The target was the two-component system response regulator VanRB.

Target sequence: MTHILVIEDNPDIQELIREFLMAQNFTVDVVGAGTEGILLFQKNSYDLVLLDVMLPDIDGYSICKIMRGQSDVPIIMLTGLHNEESEIKGFELGVDDYITKPFHYTVFIKRVEAVLRRTTTKEAETATILQFHELMLNSTAYAAYVHGNQIELTTKEFEIIYTLLQNRGKVLSRSDLLNKVWGYEHYGDVRVIDTHIKNLRKKLGITYIKTVKGIGYKIEA

Starting minibinder sequence: LEERLLRIFREAEEALRRDPGAADEILERAARRLVREFGVDSEEAVRDIKRLLRHQFANVGEVPPEELAELYEPLARVVRRRVRRYAQ

Structure prediction before any mutation:
Amino acid sequence: MTHILVIEDNPDIQELIREFLMAQNFTVDVVGAGTEGILLFQKNSYDLVLLDVMLPDIDGYSICKIMRGQSDVPIIMLTGLHNEESEIKGFELGVDDYITKPFHYTVFIKRVEAVLRRTTTKEAETATILQFHELMLNSTAYAAYVHGNQIELTTKEFEIIYTLLQNRGKVLSRSDLLNKVWGYEHYGDVRVIDTHIKNLRKKLGITYIKTVKGIGYKIEA
Amino acid sequence: LEERLLRIFREAEEALRRDPGAADEILERAARRLVREFGVDSEEAVRDIKRLLRHQFANVGEVPPEELAELYEPLARVVRRRVRRYAQ
């Protein structure tokens, strides 16, 4: 069940937001002050925060900074009509969207859904399945398939091809790959990467792992 | 009752689409009709409901009618709750 925190001091806006979000089957907590919002945020797990810039006790940008220091939860700022400086400040804090007041509640709901969809898409992209041409990787099972046929990879071989595919179009140096796959505490020779790339090319029979001479490896975009 | 409230919302929406420049008058008339549906005679209630409607019907021309109508049932619940505060 999606759980949304709303921090908004105008009681008319509070009541409408609550009713309209609940009509979409969201669970909603609404508070009128920033201090209450911070307390609830710290006690509960929320999927989205709707945060008014102008609150009676603490400005919304200060609350956003506090919350961003604790969590990557999506934040939509509710702002007064048009203020270029406010938008720049919120962007610098990494907010997910802005909604200017006065707003139409149908448009408001669509923006909430869009932000929630972006978060779900990011989770799906990092979850279990990567597909590229004939290659399919299942990260939970550590399983690779070419044309639907499972290919036996070692754990390190899988992690290398998975990392390259996640970073398609980007050249990853041997050190980058070593750090990402073996971790920063590894003292090994970067040439181990070359051996694993050779084995990957042989086992998978794929041609799109490219060597970028003097730099590293990539999979074409 | 609920059907009558929804009809008032729809008529207000239609009037706003035809004549956006008369929004203040249209919303006041709708607010008075809504408050009257509960047997309440309060100018304060009318002003309260009018303010609420202004939030809901802001920029009505930018939203398809079918999308706006999706929110009428929740809006009716808010109106009912608010007007009943003035019935005492």
């Amino acid at each position: 069940m999606t759980h949304i925190l709303v921090i908004e001091d105008n009681p008319d806006i509070q009541e409408l937001i609550r009713e309209f979000l609940m009509a979409q089957n969201f669970t909603v907590d609404v508070v009128g002050a920033g201090t209450e919002g911070i307390l609830l945020f710290q006690k509960n797990s929320y999927d989205l925060v709707l945060l008014d810039v102008m609150l009676p006790d603490i400005d919304g940008y200060s609350i956003c900074k506090i919350m961003r220091g604790q969590s990557d939860v999506p934040i939509i700022m509710l702002t007064g009509l048009h203020n270029e400086e406010s938008e720049i400040k919120g962007f610098e804090l990494g907010v997910d969207d802005y909604i200017t007041k006065p707003f139409h509640y149908t448009v408001f709901i669509k923006r909430v859904e869009a932000v929630l969809r972006r978060t779900t898409t990011k989770e799906a992209e990092t979850a279990t399945i990567l597909q590229f041409h004939e290659l399919m990787l299942n990260s939970t099972a550590y399983a690779a398939y070419v044309h639907g046929n499972q290919i036996e990879l070692t754990t390190k071989e899988f992690e290398i091809i998975y990392t390259l595919l996640q970073n398609r179009g980007k050249v990853l140096s041997r050190s980058d790959l070593l750090n990402k796959v073996w971790g920063y505490e590894h003292y090994g020779d970067v040439r181990v990467i070359d051996t694993h790339i050779k084995n990957l090319r042989k086992k998978l029979g794929i041609t799109y792992i490219k060597t970028v001479k003097g730099i590293g490896y990539k999979i074409e975009a | 009752l609920e059907e009558r409230l929804l009809r008032i919302f729809r008529e207000a929406e239609e009037a706003l689409r035809r004549d956006p420049g008369a929004a203040d008058e249209i919303l006041e008339r709708a607010a008075r009709r809504l408050v009257r549906e509960f047997g309440v005679d309060s100018e304060e209630a009318v002003r309260d409901i009018k303010r609420l409607l202004r939030h809901q019907f802001a920029n009505v021309g930018e939203v398809p009618p079918e999308e706006l109508a999706e929110l009428y049932e929740p809006l009716a619940r808010v109106v009912r709750r608010r007007v009943r505060r003035y019935a005492q």

All structures and outcomes described here were computed from models of the binding interface, not measured.

## Trial 1: D48L

The binder bearing D48L was predicted to stick to the target far worse than the starting design. Asp48, in binder helix 3, had lain near the like-charged target Asp12. Leucine removed that potential repulsion, yet the binder could no longer be placed reliably, which the contacts did not explain.

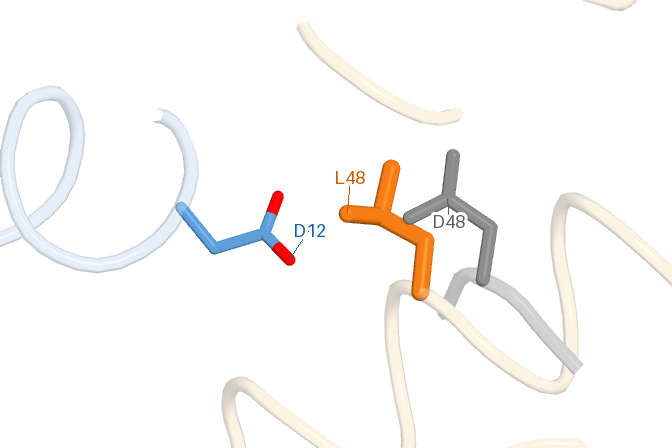
D48L beside target Asp12, with the old side chain in gray, the new one in orange and the target in blue. Only one of the repeated predictions is pictured each time, with dashes for its possible hydrogen bonds; the text counts only contacts that most of the models share.

## Trial 2: V78K

With V78K, the modelled association deteriorated sharply. Val78, in binder helix 4, had rested against target Glu15 and Glu19. Although lysine offered a complementary charge, the binding geometry became uncertain, perhaps because this site needed a compact, nonpolar side chain.

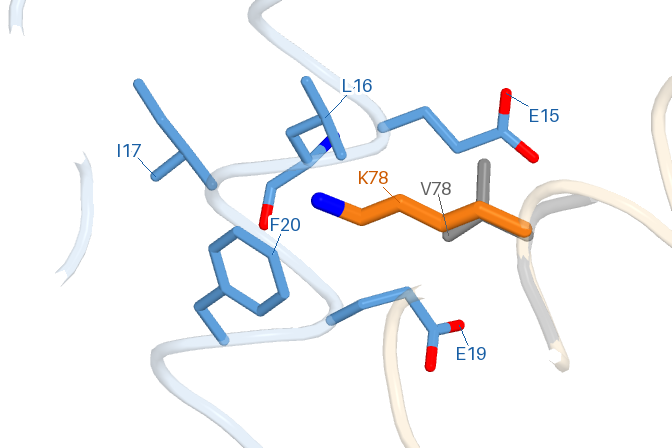
V78K overlaid on the earlier pose, with target Glu15, Leu16, Ile17, Glu19 and Phe20.

## Trial 3: L75Y

When the binder took on L75Y, the result was a large predicted loss of binding. Leu75, in helix 4, had only grazed target Leu16 and Phe20. Tyrosine gave no dependable model of the complex, suggesting little room for an aromatic ring.

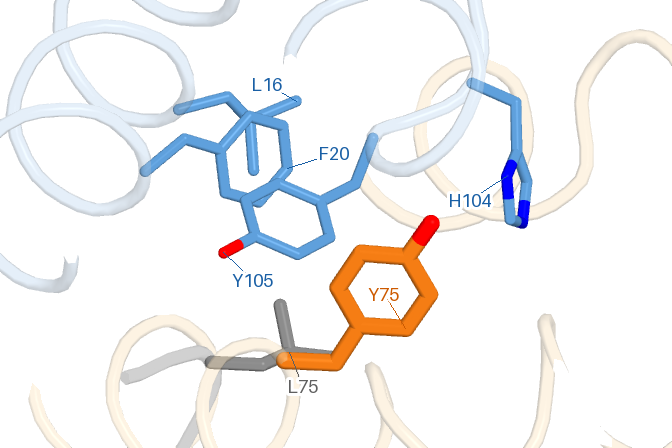
L75Y with target Leu16, Phe20, His104 and Tyr105.

## Trial 4: L52Y

Modelling suggested that, upon L52Y, the binder lost much of its affinity. Leu52, in helix 3, had made a hydrophobic contact with target Leu16. The larger, more polar tyrosine may have spoiled that fit, and it left the binder's placement in doubt.

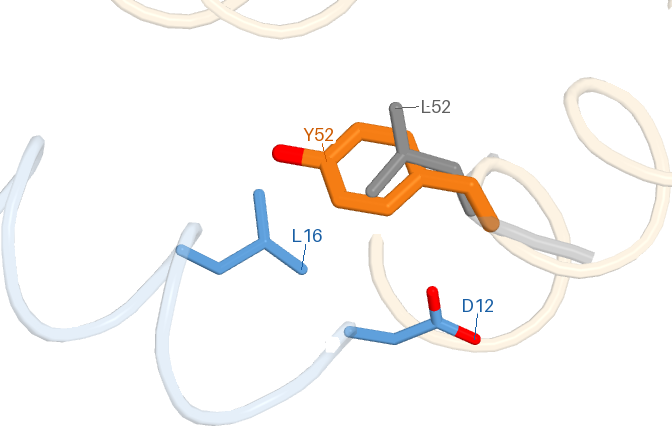
L52Y overlaid on the earlier pose, with target Asp12 and Leu16.

## Trial 5: Y86F

The binder bearing Y86F was predicted to stick about as well as the starting design. Neither ring at this helix 4 position touched the target consistently, so the lost hydroxyl probably mattered little. The mutation was not kept.

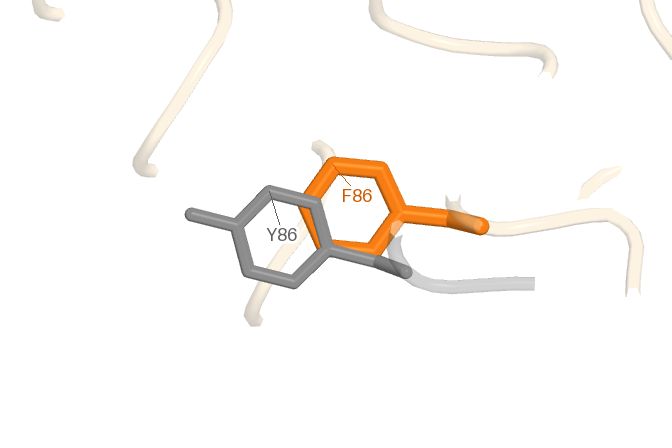
Y86F, with no target residue near enough to be drawn.

## Trial 6: V63S

With V63S, the modelled association seemed to hold. Val63, in the binder loop between helices 3 and 4, had leaned on target His104 and Thr106, whereas serine merely brushed Thr106. Elsewhere, binder His55 reached target Pro102, binder Asn59 met target His104, and binder Gln56 hydrogen-bonded to the target's Tyr105 backbone, while binder Arg51 and Arg82 lost their salt bridges to target Asp12. These changes may have cancelled out, and valine stayed.

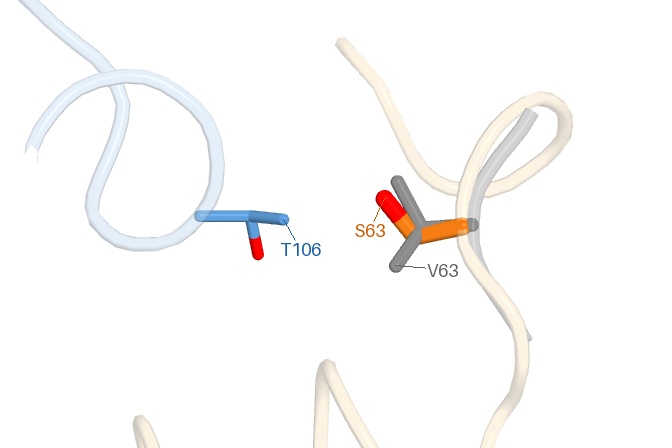
V63S near target Thr106, with the old binder overlaid on the new pose.

## Trial 7: L75V

Taking on L75V brought essentially no change in predicted binding. Valine settled against target Phe20, which leucine had hardly reached, but binder Gln56 lost its contact with the same ring. Position 75 thus appeared to tolerate a smaller aliphatic residue far better than tyrosine. The mutation was not adopted.

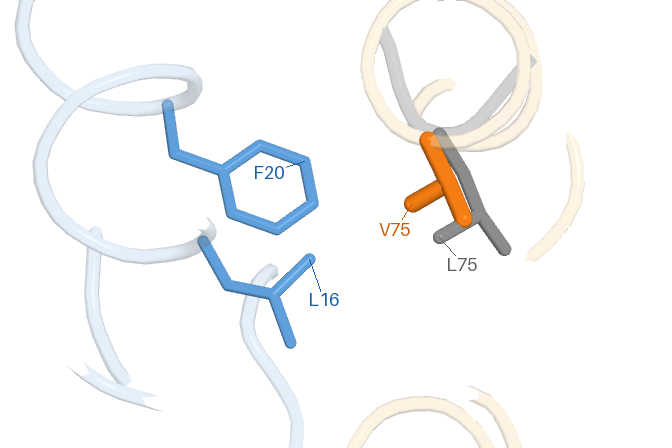
L75V near target Leu16 and Phe20, with the old binder overlaid on the new pose.

## Trial 8: R81Y

Modelling suggested that, upon R81Y, affinity fell steeply. Arg81, in binder helix 4, had formed salt bridges with target Glu15 and Glu19. No reliable binding mode emerged with tyrosine, plausibly because a neutral ring could not replace those charge pairs.

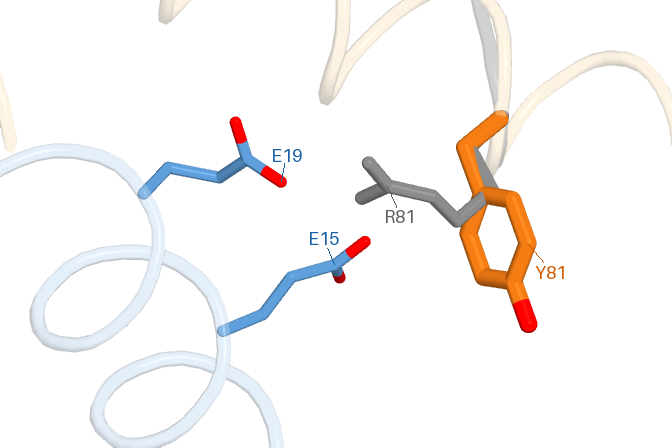
R81Y overlaid on the earlier pose, with target Glu15 and Glu19.

## Trial 9: D48Y

The binder bearing D48Y was predicted to stick far worse than the starting design. Like leucine, tyrosine removed the negative charge near target Asp12 and left the complex poorly defined. The position may have preferred a small, polar residue, although the contacts did not show why.

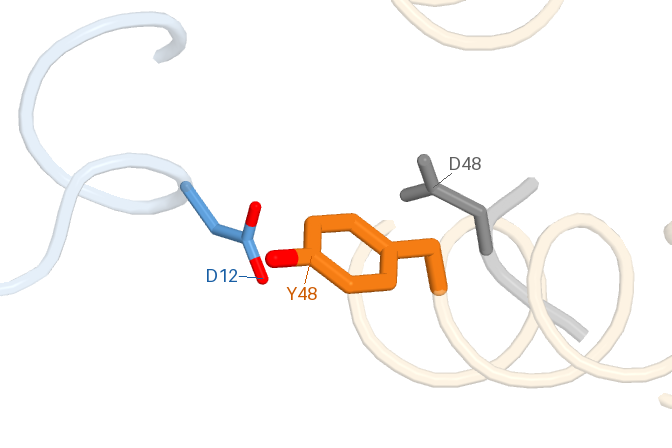
D48Y beside target Asp12.

## Trial 10: E67F

With E67F, the computed association appeared about unchanged. Glu67, in binder helix 4, had touched target Thr106 and formed a salt bridge with target Lys110. Phenylalanine lay against both, with a backbone hydrogen bond to Thr106. Binder Glu70 took over the salt bridge, possibly compensating for the missing charge. The mutation was not retained.

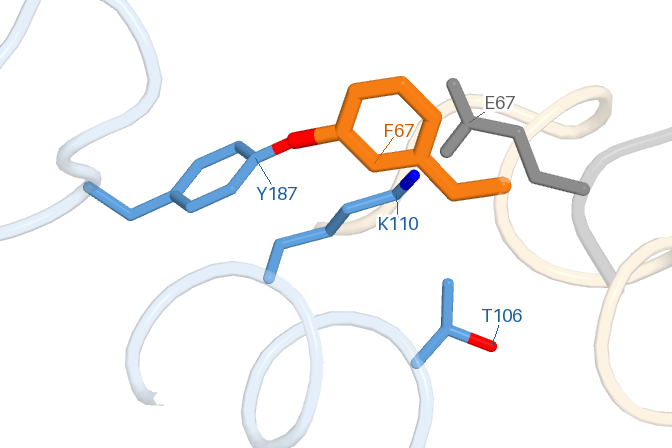
E67F with target Thr106, Lys110 and Tyr187.

## Trial 11: R77I

When the binder took on R77I, predicted binding stayed much the same. Arg77, in helix 4, had formed a salt bridge with target Glu19, which isoleucine only skimmed. That bridge seemed dispensable, perhaps because binder Arg81 also paired with Glu19. Arginine was kept.

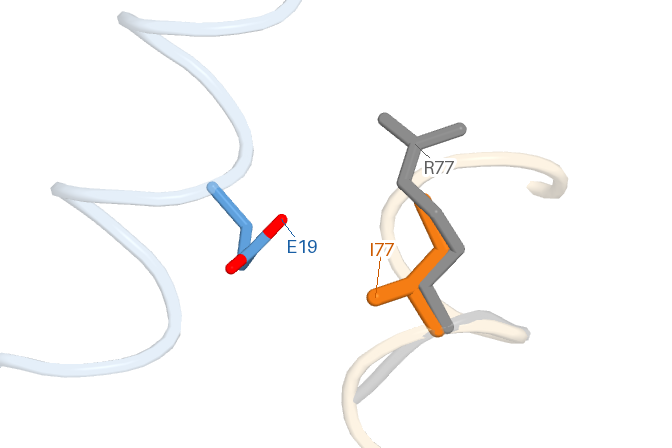
R77I near target Glu19, with the old binder overlaid on the new pose.

## Trial 12: V78Y

Modelling suggested that, upon V78Y, the binder suffered a large loss of affinity. Valine's fit against target Glu15 and Glu19 gave way to an uncertain arrangement. Tyrosine, like lysine, was probably too long or too polar for the space.

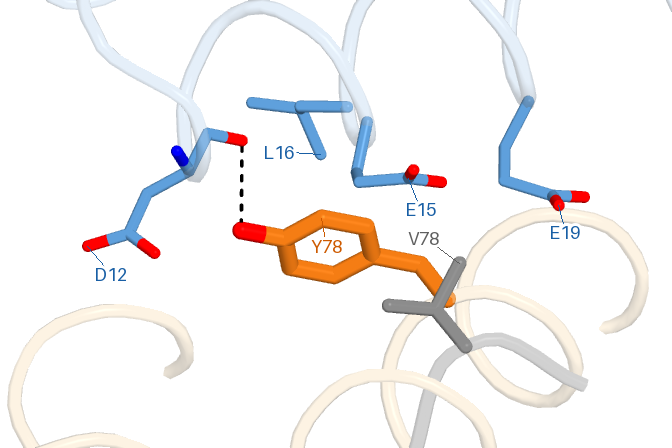
V78Y with target Asp12, Glu15, Leu16 and Glu19.

## Trial 13: R77D

The binder bearing R77D was predicted to stick worse than the starting design, still the best design so far. An acid replaced a salt-bridge partner of target Glu19, and the binder's position became unclear. Since neutral isoleucine had been tolerated, repulsion was a likelier cause than the missing bridge.

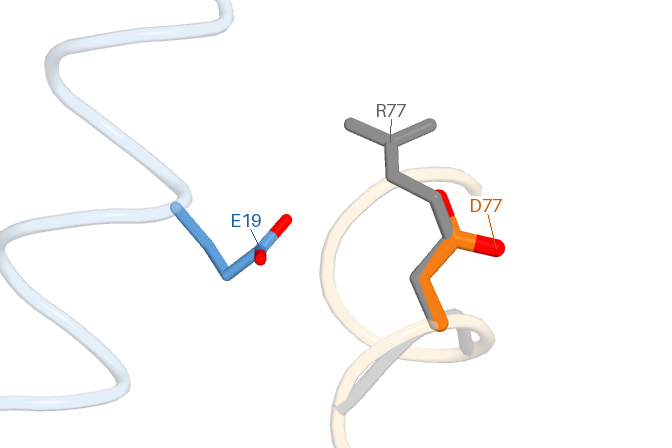
R77D overlaid on the earlier pose, with target Glu19.

## Trial 14: V78I

With V78I, the modelled association seemed to improve. Isoleucine kept valine's contacts with target Glu15 and Glu19 and also reached Leu16. The binder shifted, so that its His55 met target Pro102 and gained a backbone hydrogen bond to target His104, while its Gln56 hydrogen-bonded to the target's Tyr105 backbone. Binder Asp48 moved away from target Asp12, binder Arg51 lost its salt bridge to that residue, and binder Leu52 parted from target Leu16.

One extra carbon plausibly improved packing without lysine's charge or tyrosine's bulk. This variant became the best design so far.

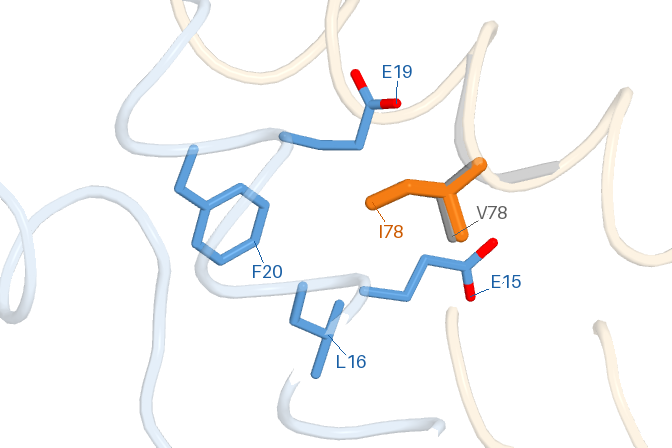
V78I near target Glu15, Leu16, Glu19 and Phe20, with the old binder overlaid on the new pose.

## Trial 15: Q56V

When the V78I binder took on Q56V, the result was a large improvement in predicted binding. Gln56, in helix 3, had touched target Phe20 and hydrogen-bonded to the target backbone at Phe103 and Tyr105. Valine gave up those bonds and nestled against target Leu16 and Phe20. The binder moved again, restoring its Arg51 salt bridge to target Asp12 and its Leu52 contact with target Leu16, and returning its Asp48 to the vicinity of Asp12. Binder His55 lost its links to target Pro102 and His104, and binder Asn59 drew back from His104.

Covering the hydrophobic patch was apparently worth more than the lost hydrogen bonds. Both mutations were carried forward.

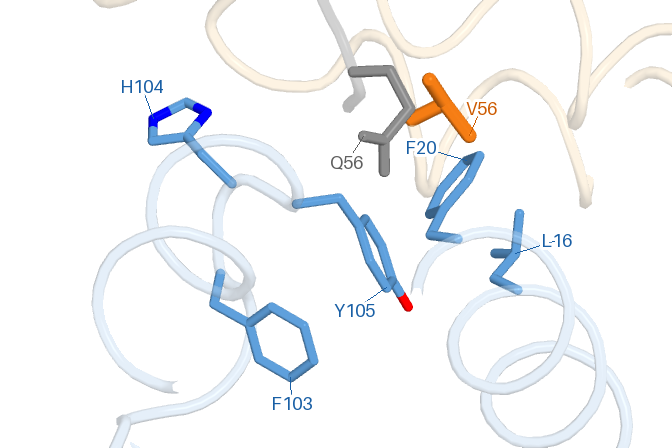
Q56V with target Leu16, Phe20, Phe103, His104 and Tyr105.

## Trial 16: R81L

Modelling suggested that, upon R81L, the binder lost affinity relative to the best design so far. The salt bridges to target Glu15 and Glu19 were replaced by a glancing contact with Glu19. Binder Arg85 paired with Glu15 but apparently could not compensate. Together with R81Y, this pointed to a need for positive charge at position 81.

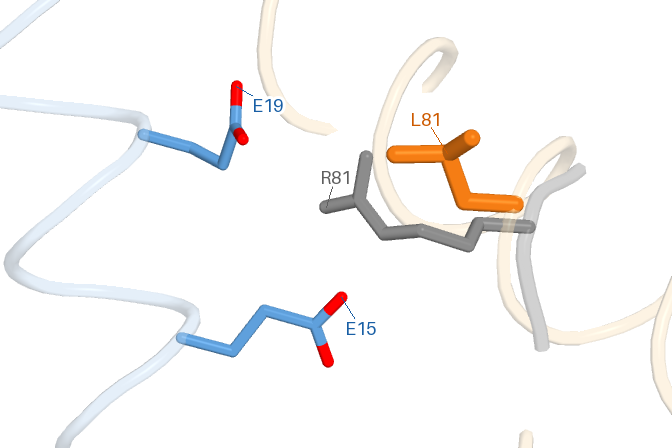
R81L with target Glu15 and Glu19.

## Trial 17: L71P

The binder bearing L71P was predicted to stick worse than the best design so far. Leu71, in helix 4, had spanned target Phe20, Tyr105 and Thr106, whereas proline kept only Tyr105. Binder Ala58 gained a contact with target Pro102, but it and binder Glu62 lost hydrogen bonds to target His104, and binder Val63 left target Thr106. Besides offering less surface, proline may have distorted the helix and adjoining loop.

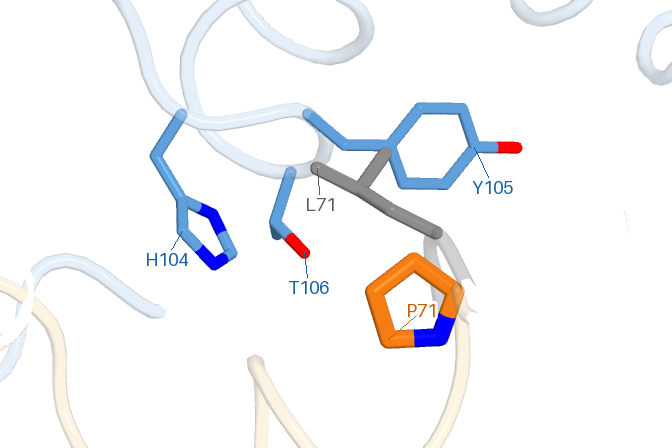
L71P near target His104, Tyr105 and Thr106, with the old binder overlaid on the new pose.

## Trial 18: N59L

With N59L, the modelled association deteriorated greatly. Asn59, in the binder loop, had scarcely touched target His104. Leucine engaged target Ile13, Lys101 and Phe103, and both it and binder Gly61 formed backbone-to-backbone hydrogen bonds with Phe103. However, the binder shifted: its Leu52 and His55 left target Leu16 and made new interactions with target Asp12, and His55 also lost target Ile13. The added loop contacts seemed to come at the expense of more valuable packing by helix 3.

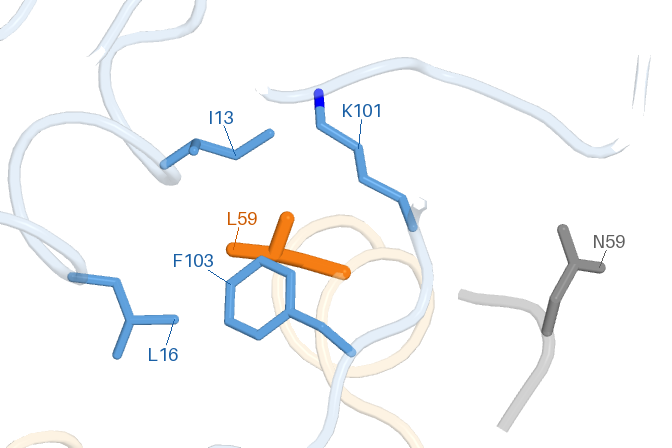
N59L near target Ile13, Leu16, Lys101 and Phe103, with the old binder overlaid on the new pose.

## What the predictions favored

The best design overall combined Q56V and V78I. Its interface was modelled with confidence, and its predicted binding was far better than that of the starting design.

Final sequence: LEERLLRIFREAEEALRRDPGAADEILERAARRLVREFGVDSEEAVRDIKRLLRHVFANVGEVPPEELAELYEPLARIVRRRVRRYAQ

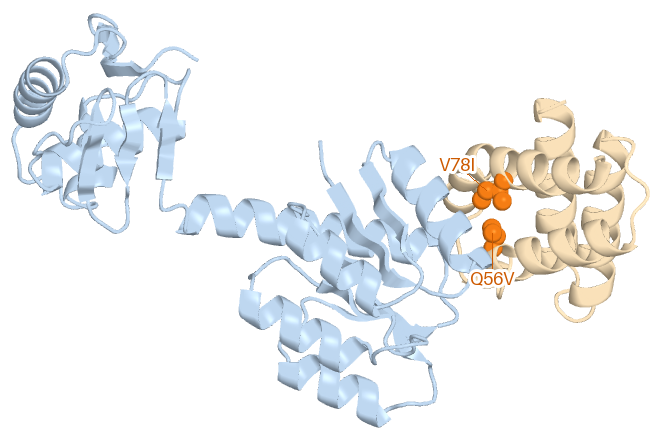
The final complex, with the target in pale blue, the binder in pale orange and the Q56V and V78I side chains as orange spheres.

The predictions favored aliphatic packing around target Leu16 and Phe20, supplied by binder Leu52, Val56, Leu71 and Ile78 and supported by His55 and Pro74. Beside this patch, target Asp12, Glu15 and Glu19 were met by binder arginines 51, 77, 81 and 82. Of the two tested, Arg81 appeared important, while position 77 tolerated isoleucine but not aspartate. On the other flank, binder Ala58, Glu62 and Val63 engaged target His104, and binder Glu67 paired with target Lys110, although positions 63 and 67 each accepted a substitution.

The models disfavored tyrosine at binder positions 52, 75 and 78, lysine at 78, proline at 71, leucine at 59, and leucine or tyrosine in place of Asp48. The computed gains came from compact, branched, nonpolar side chains at positions 56 and 78, both reaching target Leu16.